The chemical problem at this site is to cover a mixed surface, in which aromatic and aliphatic side chains from strands and a helix lie among polar and charged groups. The target is a CYTH domain-containing protein from Gammaproteobacteria, and the binder is a 74-residue miniprotein. All structures and changes in binding described here are predicted by computation, not measured.

Target sequence: MFETERKFLVSQPIEHLVEKKVDIVQGYLFAEHESHEFRIRISADKAKITIKEKHAAITRSELEFNITVDFASHFLSLIDSNEIIKKQRYYINHNGKEWSIDDFEDPKLNFLLAEVELECCTEELDLPEWVGDEVTGDSKYYNYNLRKVK

Starting binder sequence: MSRVVDAKRKALGAGFKVLEETETTLRATLERNGKKASFIVTEDADGEYTITPDESDPDNAKAIEEAANKILGR

The predicted pose of the binder on its target:
């Protein structure tokens, strides 16, 4: 399955635009030498396991399963607490397009990350005024790398 | 490629140990922090994948019981 998304920093306050908030807890079961990431995410009352190639150049092969929160919580208990990401995801609709904005609570970050999913890689995107620098593909802003920021 | 073979490659690639494999099932386990997590991936005749807790693992048995209680209590 292919996923196309673009990622940006937020340059202006957005609180007045937020339509929905979701609490997210997630973690990764893998070591430095592993070729695949194993992600567990609890999103409100739902949870998922995702296993995908860690360093695919263009296309990532993945398996994704819906699981119970209890099952996800068991797997999350295997992860050091300092490597578990806690964040709120805000949703904003802009001209019929849904934007996700991640506000990291642990690690606490001094910036917000906005993401938008596209139907294809050539889709023209109407950028809201609150969108700042594009960071798509910058590994500094991958959740895996952000989990270790202190 | 069989979807069980794909699930095996991905589980091994993520650091899991394979306990059992058949043409339609994969049982895998991971130990960390003194705890052990085990799961079973099953492929049906239509090629659909499901993942379930491994009931033979005591930690997973608790998770299965909690899910069952949810169904009965709700």
């Amino acid at each position: 399955m292919f996923e196309t998304e673009r990622k940006f920093l937020v340059s202006q306050p957005i609180e007045h635009l937020v339509e929905k908030k979701v609490d997210i807890v997630q973690g990764y079961l893998f070591a430095e030498h592993e070729s695949h990431e194993f992600r567990i995410r609890i999103s409100a009352d739902k949870a998922k396991i995702t296993i995908k190639e860690k360093h695919a150049a263009i296309t990532r092969s993945e398996l994704e399963f819906n699981i119970t929160v209890d099952f996800a919580s068991h797997f999350l208990s295997l992860i050091d607490s300092n490597e578990i990401i806690k964040k709120q995801r805000y949703y904003i609709n802009h001209n019929g397009k849904e934007w996700s904005i991640d506000d990291f609570e642990d690690p606490k970050l001094n910036f917000l990350l906005a993401e938008v999913e596209l139907e294809c890689c050539t889709e023209e995107l109407d950028l809201p005024e609150w969108v700042g620098d594009e960071v798509t593909g910058d590994s500094k802003y991958y959740n895996y790398n952000l989990r270790k920021v202190k | 490629m069989s979807r069980v073979v794909d699930a095996k490659r991905k589980a091994l690639g993520a650091g899991f140990k394979v306990l059992e494999e058949t043409e339609t099932t994969l049982r895998a386990t991971l130990e960390r922090n003194g705890k052990k997590a085990s799961f079973i991936v099953t492929e049906d005749a239509d090629g659909e994948y499901t993942i379930t807790p491994d009931e033979s693992d005591p930690d997973n048995a608790k998770a299965i019981e909690e899910a069952a209680n949810k169904i009965l209590g709700r």

At the outset, the binder's first helix lies against target His36, Ile51 and Ser61 to Leu63, while its strands meet Phe38, Phe65, Phe71 and Phe75. Each design is made from, and compared with, the best one so far, called the parent sequence.

The first design mutates lysine 10 to isoleucine and proline 53 to phenylalanine, and predicted binding deteriorates sharply. In the parent sequence, Lys10 of the first helix packs against target His36, Ile51, Ser61, Glu62 and Leu63 and hydrogen bonds to Ser61, while Pro53 of the fourth strand rests on target Phe71. The variant cannot be placed reliably on the target, so neither mutation can be singled out.

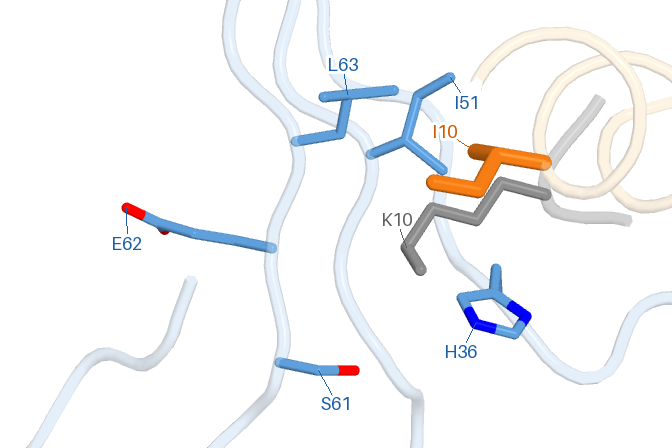
Lysine 10 to isoleucine near target His36, Ile51 and Leu63, with the old side chain gray, the new one orange and target residues blue. Throughout, dashed lines are the polar contacts of just the one model drawn; the discussion ignores those that don't recur across predictions.

Modeling suggests that with lysine 10 to methionine and glutamate 55 to proline, the binder retains its affinity. Met10 keeps most of the lysine's packing but gives up target His36 and the hydrogen bond to Ser61. Binder Arg9 now bonds to Ser61 and forms a salt bridge with target Glu53, perhaps offsetting backbone hydrogen bonds lost at binder Gly13. Loop position 55 makes no lasting contact in either form.

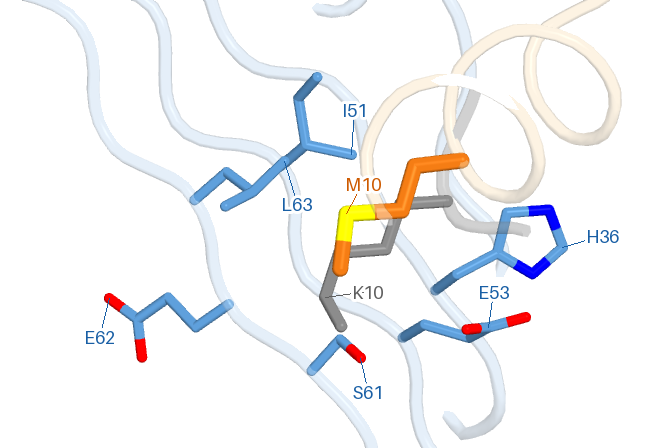
Lysine 10 to methionine, with target His36, Ile51, Glu53 and Ser61 to Leu63.

With asparagine 33 to valine and proline 53 to valine, modeled target engagement is greatly reduced. Asn33, in a binder loop, only grazes target Leu78 and Asp80 in the parent sequence, and the variant has no dependable binding mode. Both designs that replace Pro53 fare badly, hinting that its rigid ring matters beside target Phe71, although each carries another mutation.

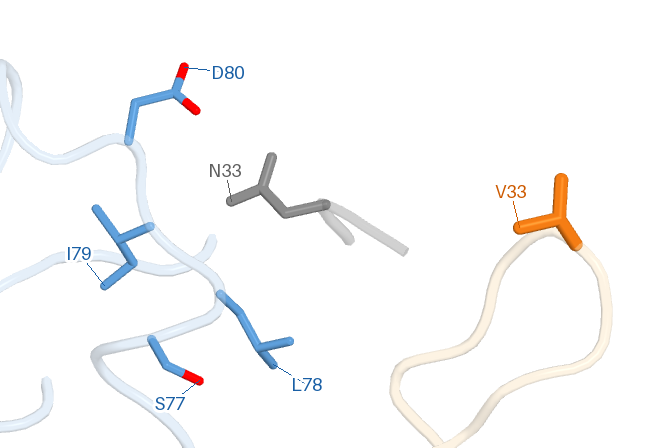
Asparagine 33 to valine, overlaid on the earlier design's pose, near target Leu78 and Asp80.

The expected effect of leucine 12 to isoleucine and lysine 35 to phenylalanine on affinity is detrimental. Originally, Leu12 in the first helix brushes target Glu34, and Lys35 in the third strand packs against target Leu78. An aromatic ring might seem a good partner for leucine, but the variant's placement is too uncertain for contacts to explain the loss.

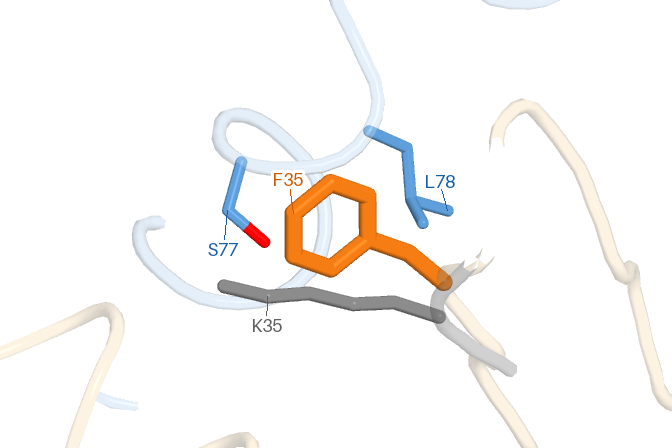
Lysine 35 to phenylalanine beside target Ser77 and Leu78.

Given lysine 10 to methionine and alanine 37 to isoleucine, predicted affinity increases greatly. Ala37, in the third strand, reaches only target Phe75, whereas Ile37 spans Phe71, His74, Phe75 and Leu78 along the target helix. Met10 packs against target Ile51, Lys52, Glu62 and Leu63, and binder Ala7, Ala14 and Leu30 gain nonpolar contacts. Since Met10 brought no gain alongside Pro55, the likelier cause is isoleucine filling space that alanine leaves empty. Both mutations enter the parent sequence.

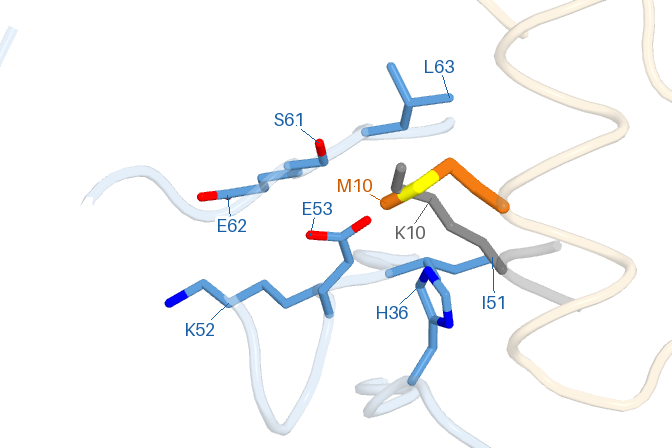
Lysine 10 to methionine, with target Ile51, Lys52, Glu62 and Leu63 among the neighbors.

The next design carries glutamate 48 to methionine and isoleucine 71 to asparagine; binding drops steeply in the model. Glu48, in the fourth strand, hydrogen bonds to target Asn66, and methionine makes no stable contact in its place. In the second helix, Asn71 trades packing on target Ser73 and Leu76 for a hydrogen bond to Ser73. The contacts just gained by binder Ala7, Ala14 and Leu30 also disappear, suggesting a wider shift in fit.

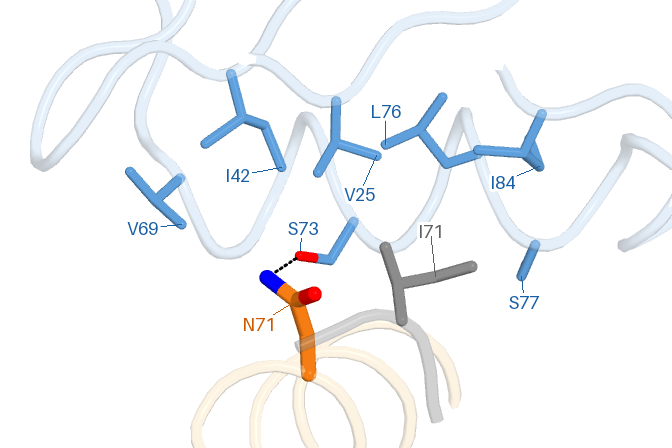
Isoleucine 71 to asparagine near target Val69, Ser73 and Leu76.

For phenylalanine 16 to isoleucine, the prediction is that binding improves. This loop residue packs against target Phe38 and Ile51 as phenylalanine, but only Phe38 as isoleucine, while binder Ala63 gains contact with target His74. A smaller hydrophobic side chain may let the binder settle more comfortably, though the contacts alone do not establish this. Ile16 joins the parent sequence.

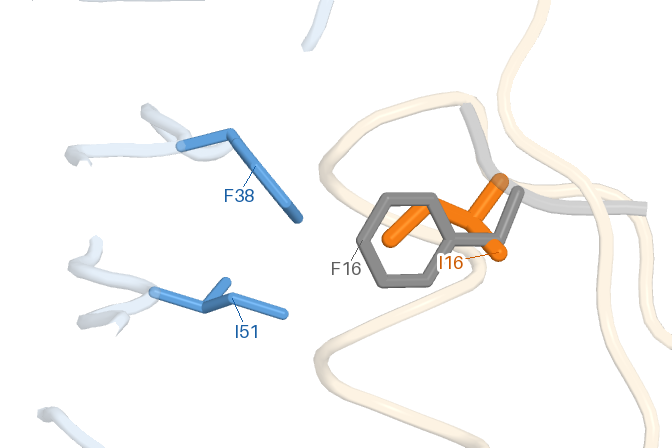
Phenylalanine 16 to isoleucine beside target Phe38 and Ile51.

Modeling indicates that after leucine 12 to arginine, the binder keeps its affinity. Neither side chain has a persistent contact with the target, so this position in the first helix probably faces solvent, where a charge is easily accommodated. The mutation is not kept.

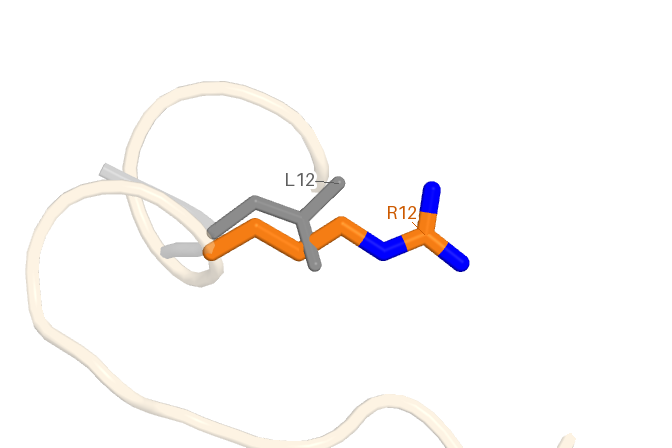
Leucine 12 to arginine, with no target residue near enough to show.

With arginine 32 to lysine, predicted engagement is comparable to that of the parent sequence. Both residues pack against target Leu29 from the binder's second strand. Each offers a long aliphatic stem and a positive tip, so the guanidinium group itself appears dispensable.

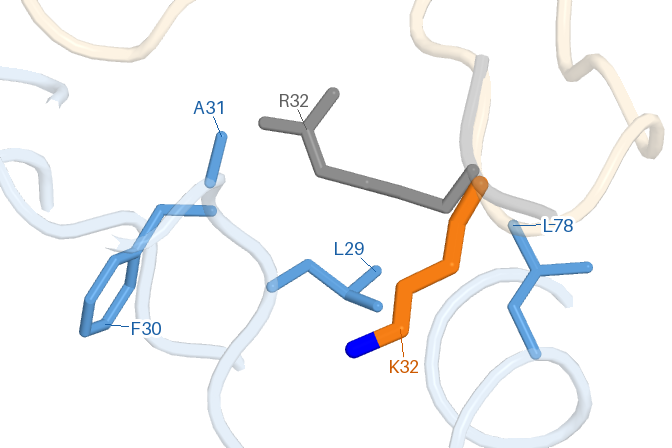
Arginine 32 to lysine near target Leu29, Phe30, Ala31 and Leu78.

For lysine 35 to histidine, little effect on affinity is expected. The imidazole ring rests on target Leu78 as the lysine chain does, suggesting that this contact needs some packing surface but no fixed positive charge.

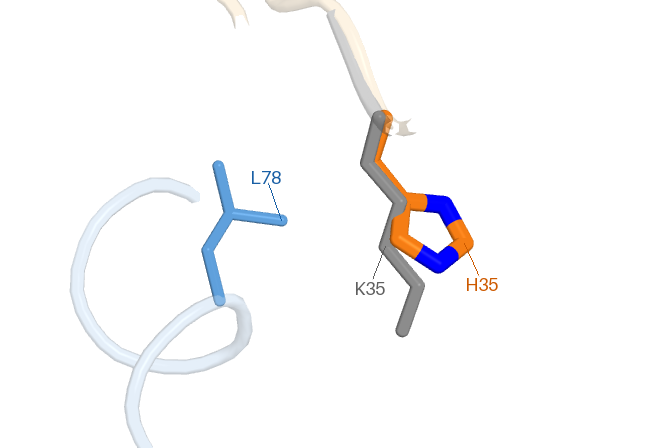
Lysine 35 to histidine against target Leu78.

Given isoleucine 16 to leucine and tyrosine 49 to phenylalanine, predicted affinity stays level. Leu16 still meets target Phe38. In the fourth strand, Phe49 preserves the packing on target Leu63 and Phe65 and the backbone pairing with Asn66, although a further hydrogen bond to Asn66 is lost. The aromatic ring seems to do most of the side chain's work.

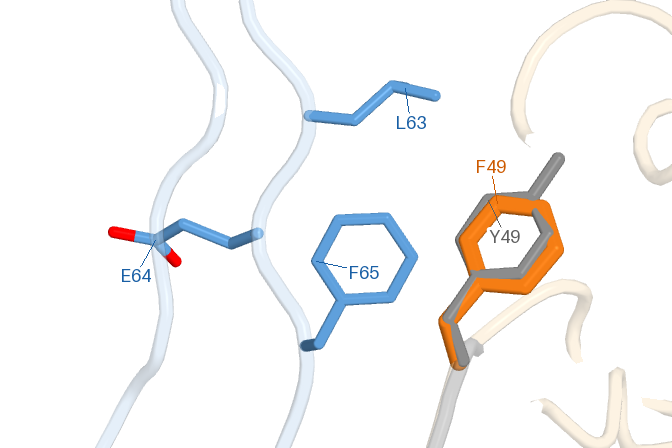
Tyrosine 49 to phenylalanine beside target Leu63, Glu64 and Phe65.

Another design mutates methionine 10 to tyrosine; binding holds steady in the model. In the current parent sequence, Met10 packs against target His36, Ile51, Ser61, Glu62 and Leu63. Tyrosine covers the same residues and adds a hydrogen bond to Ser61. That bond brings no evident benefit, possibly because it merely replaces bonds to water.

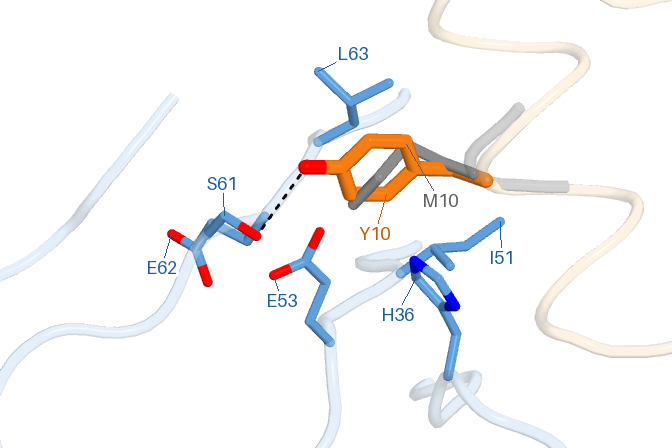
Methionine 10 to tyrosine among target His36, Ile51 and Ser61 to Leu63.

For arginine 32 to threonine and phenylalanine 39 to tryptophan, computed binding deteriorates markedly. Thr32 leaves target Leu29 and touches Leu78 instead. Trp39, in the third strand, still contacts target Phe71 and Phe75, but binder Leu30 loses Phe75 and binder Thr50 loses target Asn66. The larger indole may push the surfaces apart, although the shortening at position 32 could equally be responsible.

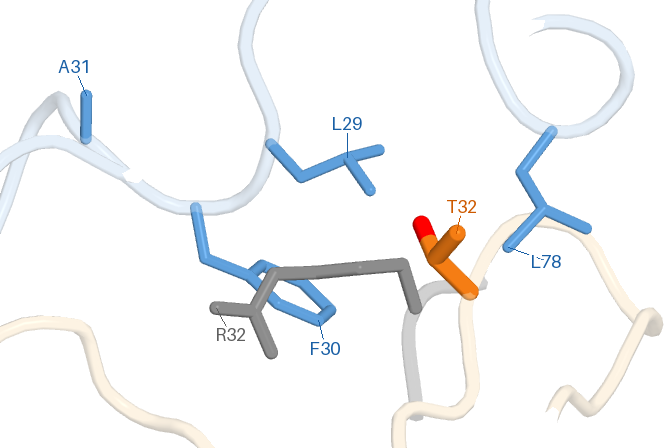
Arginine 32 to threonine near target Leu29 and Leu78.

Modeling suggests that with aspartate 6 to tyrosine, the binder's affinity is preserved. Asp6, early in the first helix, hardly reaches target Leu63, whereas tyrosine packs against it. Binder Arg32 also gains a salt bridge with target Glu34. These additions may be too exposed to contribute much, and the parent sequence stands.

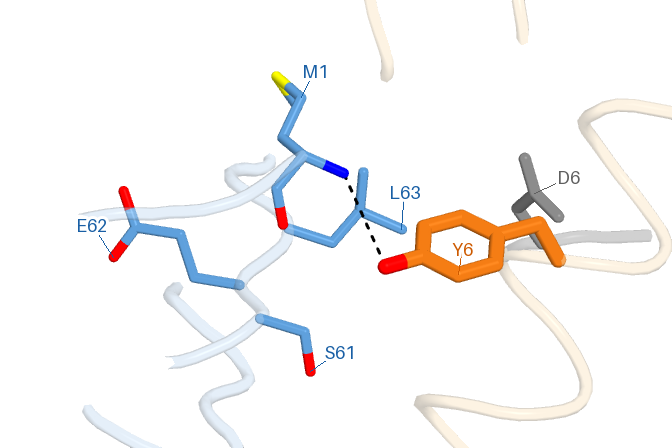
Aspartate 6 to tyrosine near target Met1 and Ser61 to Leu63.

With isoleucine 37 to methionine, predicted engagement falls far below that of the parent sequence. Methionine touches the same target residues, Phe71, His74, Phe75 and Leu78. However, binder Leu30 loses target Phe38, and both the backbone pairing of Tyr49 and the packing of Thr50 with target Asn66 are lost, despite new hydrogen bonds to the backbone of target Ser77 and Leu78. Compact, β-branched isoleucine probably supports the strand and fits this hollow better than a long, flexible chain does.

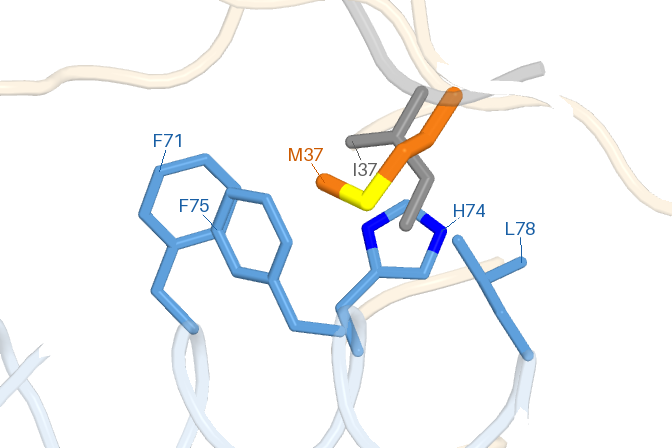
Isoleucine 37 to methionine against target Phe71, His74, Phe75 and Leu78.

For isoleucine 71 to arginine and leucine 72 to phenylalanine, no appreciable effect on affinity is expected. Arg71 exchanges packing on target Ser73 and Leu76 for a salt bridge with Asp70, and Phe72 loses the leucine's contact with target Val69. Other contacts along the binder's second helix rearrange, with gains and losses apparently balancing. Position 71 therefore need not be hydrophobic, which casts some suspicion on Met48 in the earlier design containing Asn71.

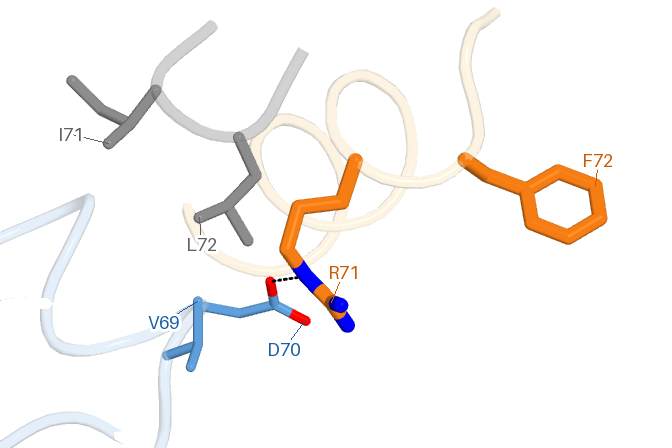
Isoleucine 71 to arginine and leucine 72 to phenylalanine near target Val69 and Asp70, with the old binder overlaid on the new pose.

Given glycine 15 to alanine and isoleucine 37 to glycine, predicted affinity decreases greatly. Loop residue Ala15 gains only a glancing contact with target Phe30. Gly37 gives up the packing on the target helix, just brushing His74, and binder Ile16 and Leu30 both lose target Phe38. An emptied hollow at position 37 is the most plausible cause, though the two mutations are not tested separately.

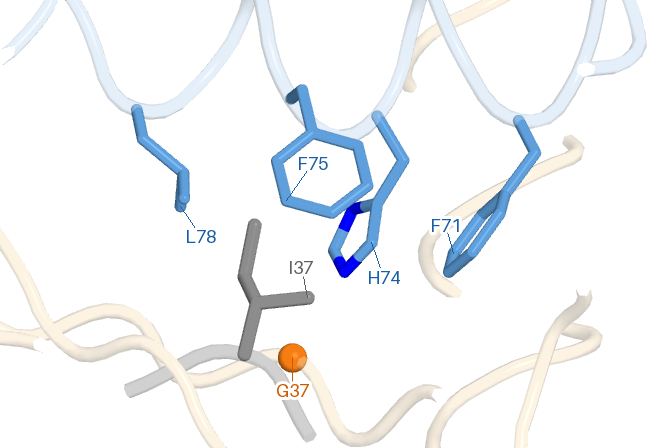
Isoleucine 37 to glycine facing target Phe71, His74, Phe75 and Leu78.

A further design mutates methionine 10 to isoleucine; modeled binding is essentially unchanged. The shorter side chain lets go of target His36, Ser61 and Glu62 but keeps Ile51 and Leu63, suggesting that these nonpolar partners are the important ones. Its tolerance here also points toward Phe53 as the problem in the first design, although the surrounding sequence differs.

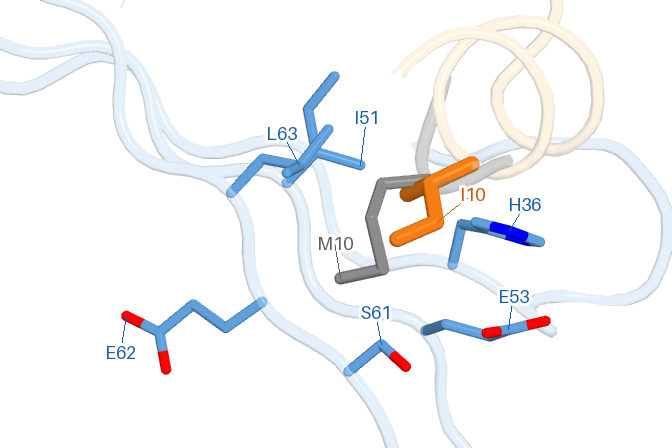
Methionine 10 to isoleucine with target His36, Ile51 and Ser61 to Leu63.

For alanine 11 to methionine and threonine 52 to glutamine, predicted binding remains about level. Met11, in the first helix, turns a marginal contact with target Ile51 into real packing. Position 52, in the fourth strand, only skims target Phe71 in either form, and binder Thr50 loses target Asn66. The small gain and loss may cancel, and neither mutation is kept.

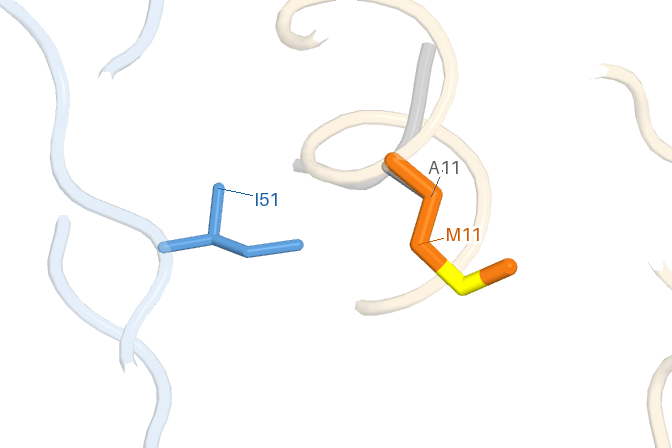
Alanine 11 to methionine beside target Ile51.

The best design overall combines lysine 10 to methionine, phenylalanine 16 to isoleucine and alanine 37 to isoleucine. It has a confidently modeled interface and is predicted to bind far better than the starting binder.

Final binder sequence: MSRVVDAKRMALGAGIKVLEETETTLRATLERNGKKISFIVTEDADGEYTITPDESDPDNAKAIEEAANKILGR

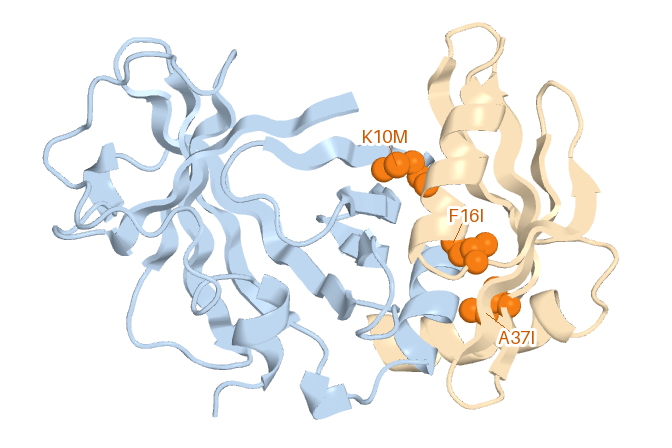
The final complex, with the target pale blue, the binder pale orange and side chains that differ from the start shown as orange spheres.

The predictions favor a binder that fits closely against the target's hydrophobic residues. The clearest preference is for isoleucine at binder position 37, facing target Phe71, His74, Phe75 and Leu78; designs with alanine, glycine or methionine there fare much worse. Position 16 favors a medium aliphatic side chain over phenylalanine against target Phe38. Position 10 accepts methionine, isoleucine or tyrosine against target Ile51 and Leu63, and either tyrosine or phenylalanine serves at position 49, against target Leu63 and Phe65. Binder Ile51, never varied, packs among target Phe65, Phe71 and Phe75 and joins residue 49 in backbone pairing with Asn66.

On the weaker evidence of paired mutations, the predictions also favor keeping binder Pro53, Phe39, Glu48 and a long side chain at position 32. Added bulk or charge at positions 6, 11 and 12 brings no computed advantage, and an extra hydrogen bond or salt bridge is no assurance of one. The changes to avoid are those that disturb the fit against the target's phenylalanines or loosen the strand pairing at Asn66.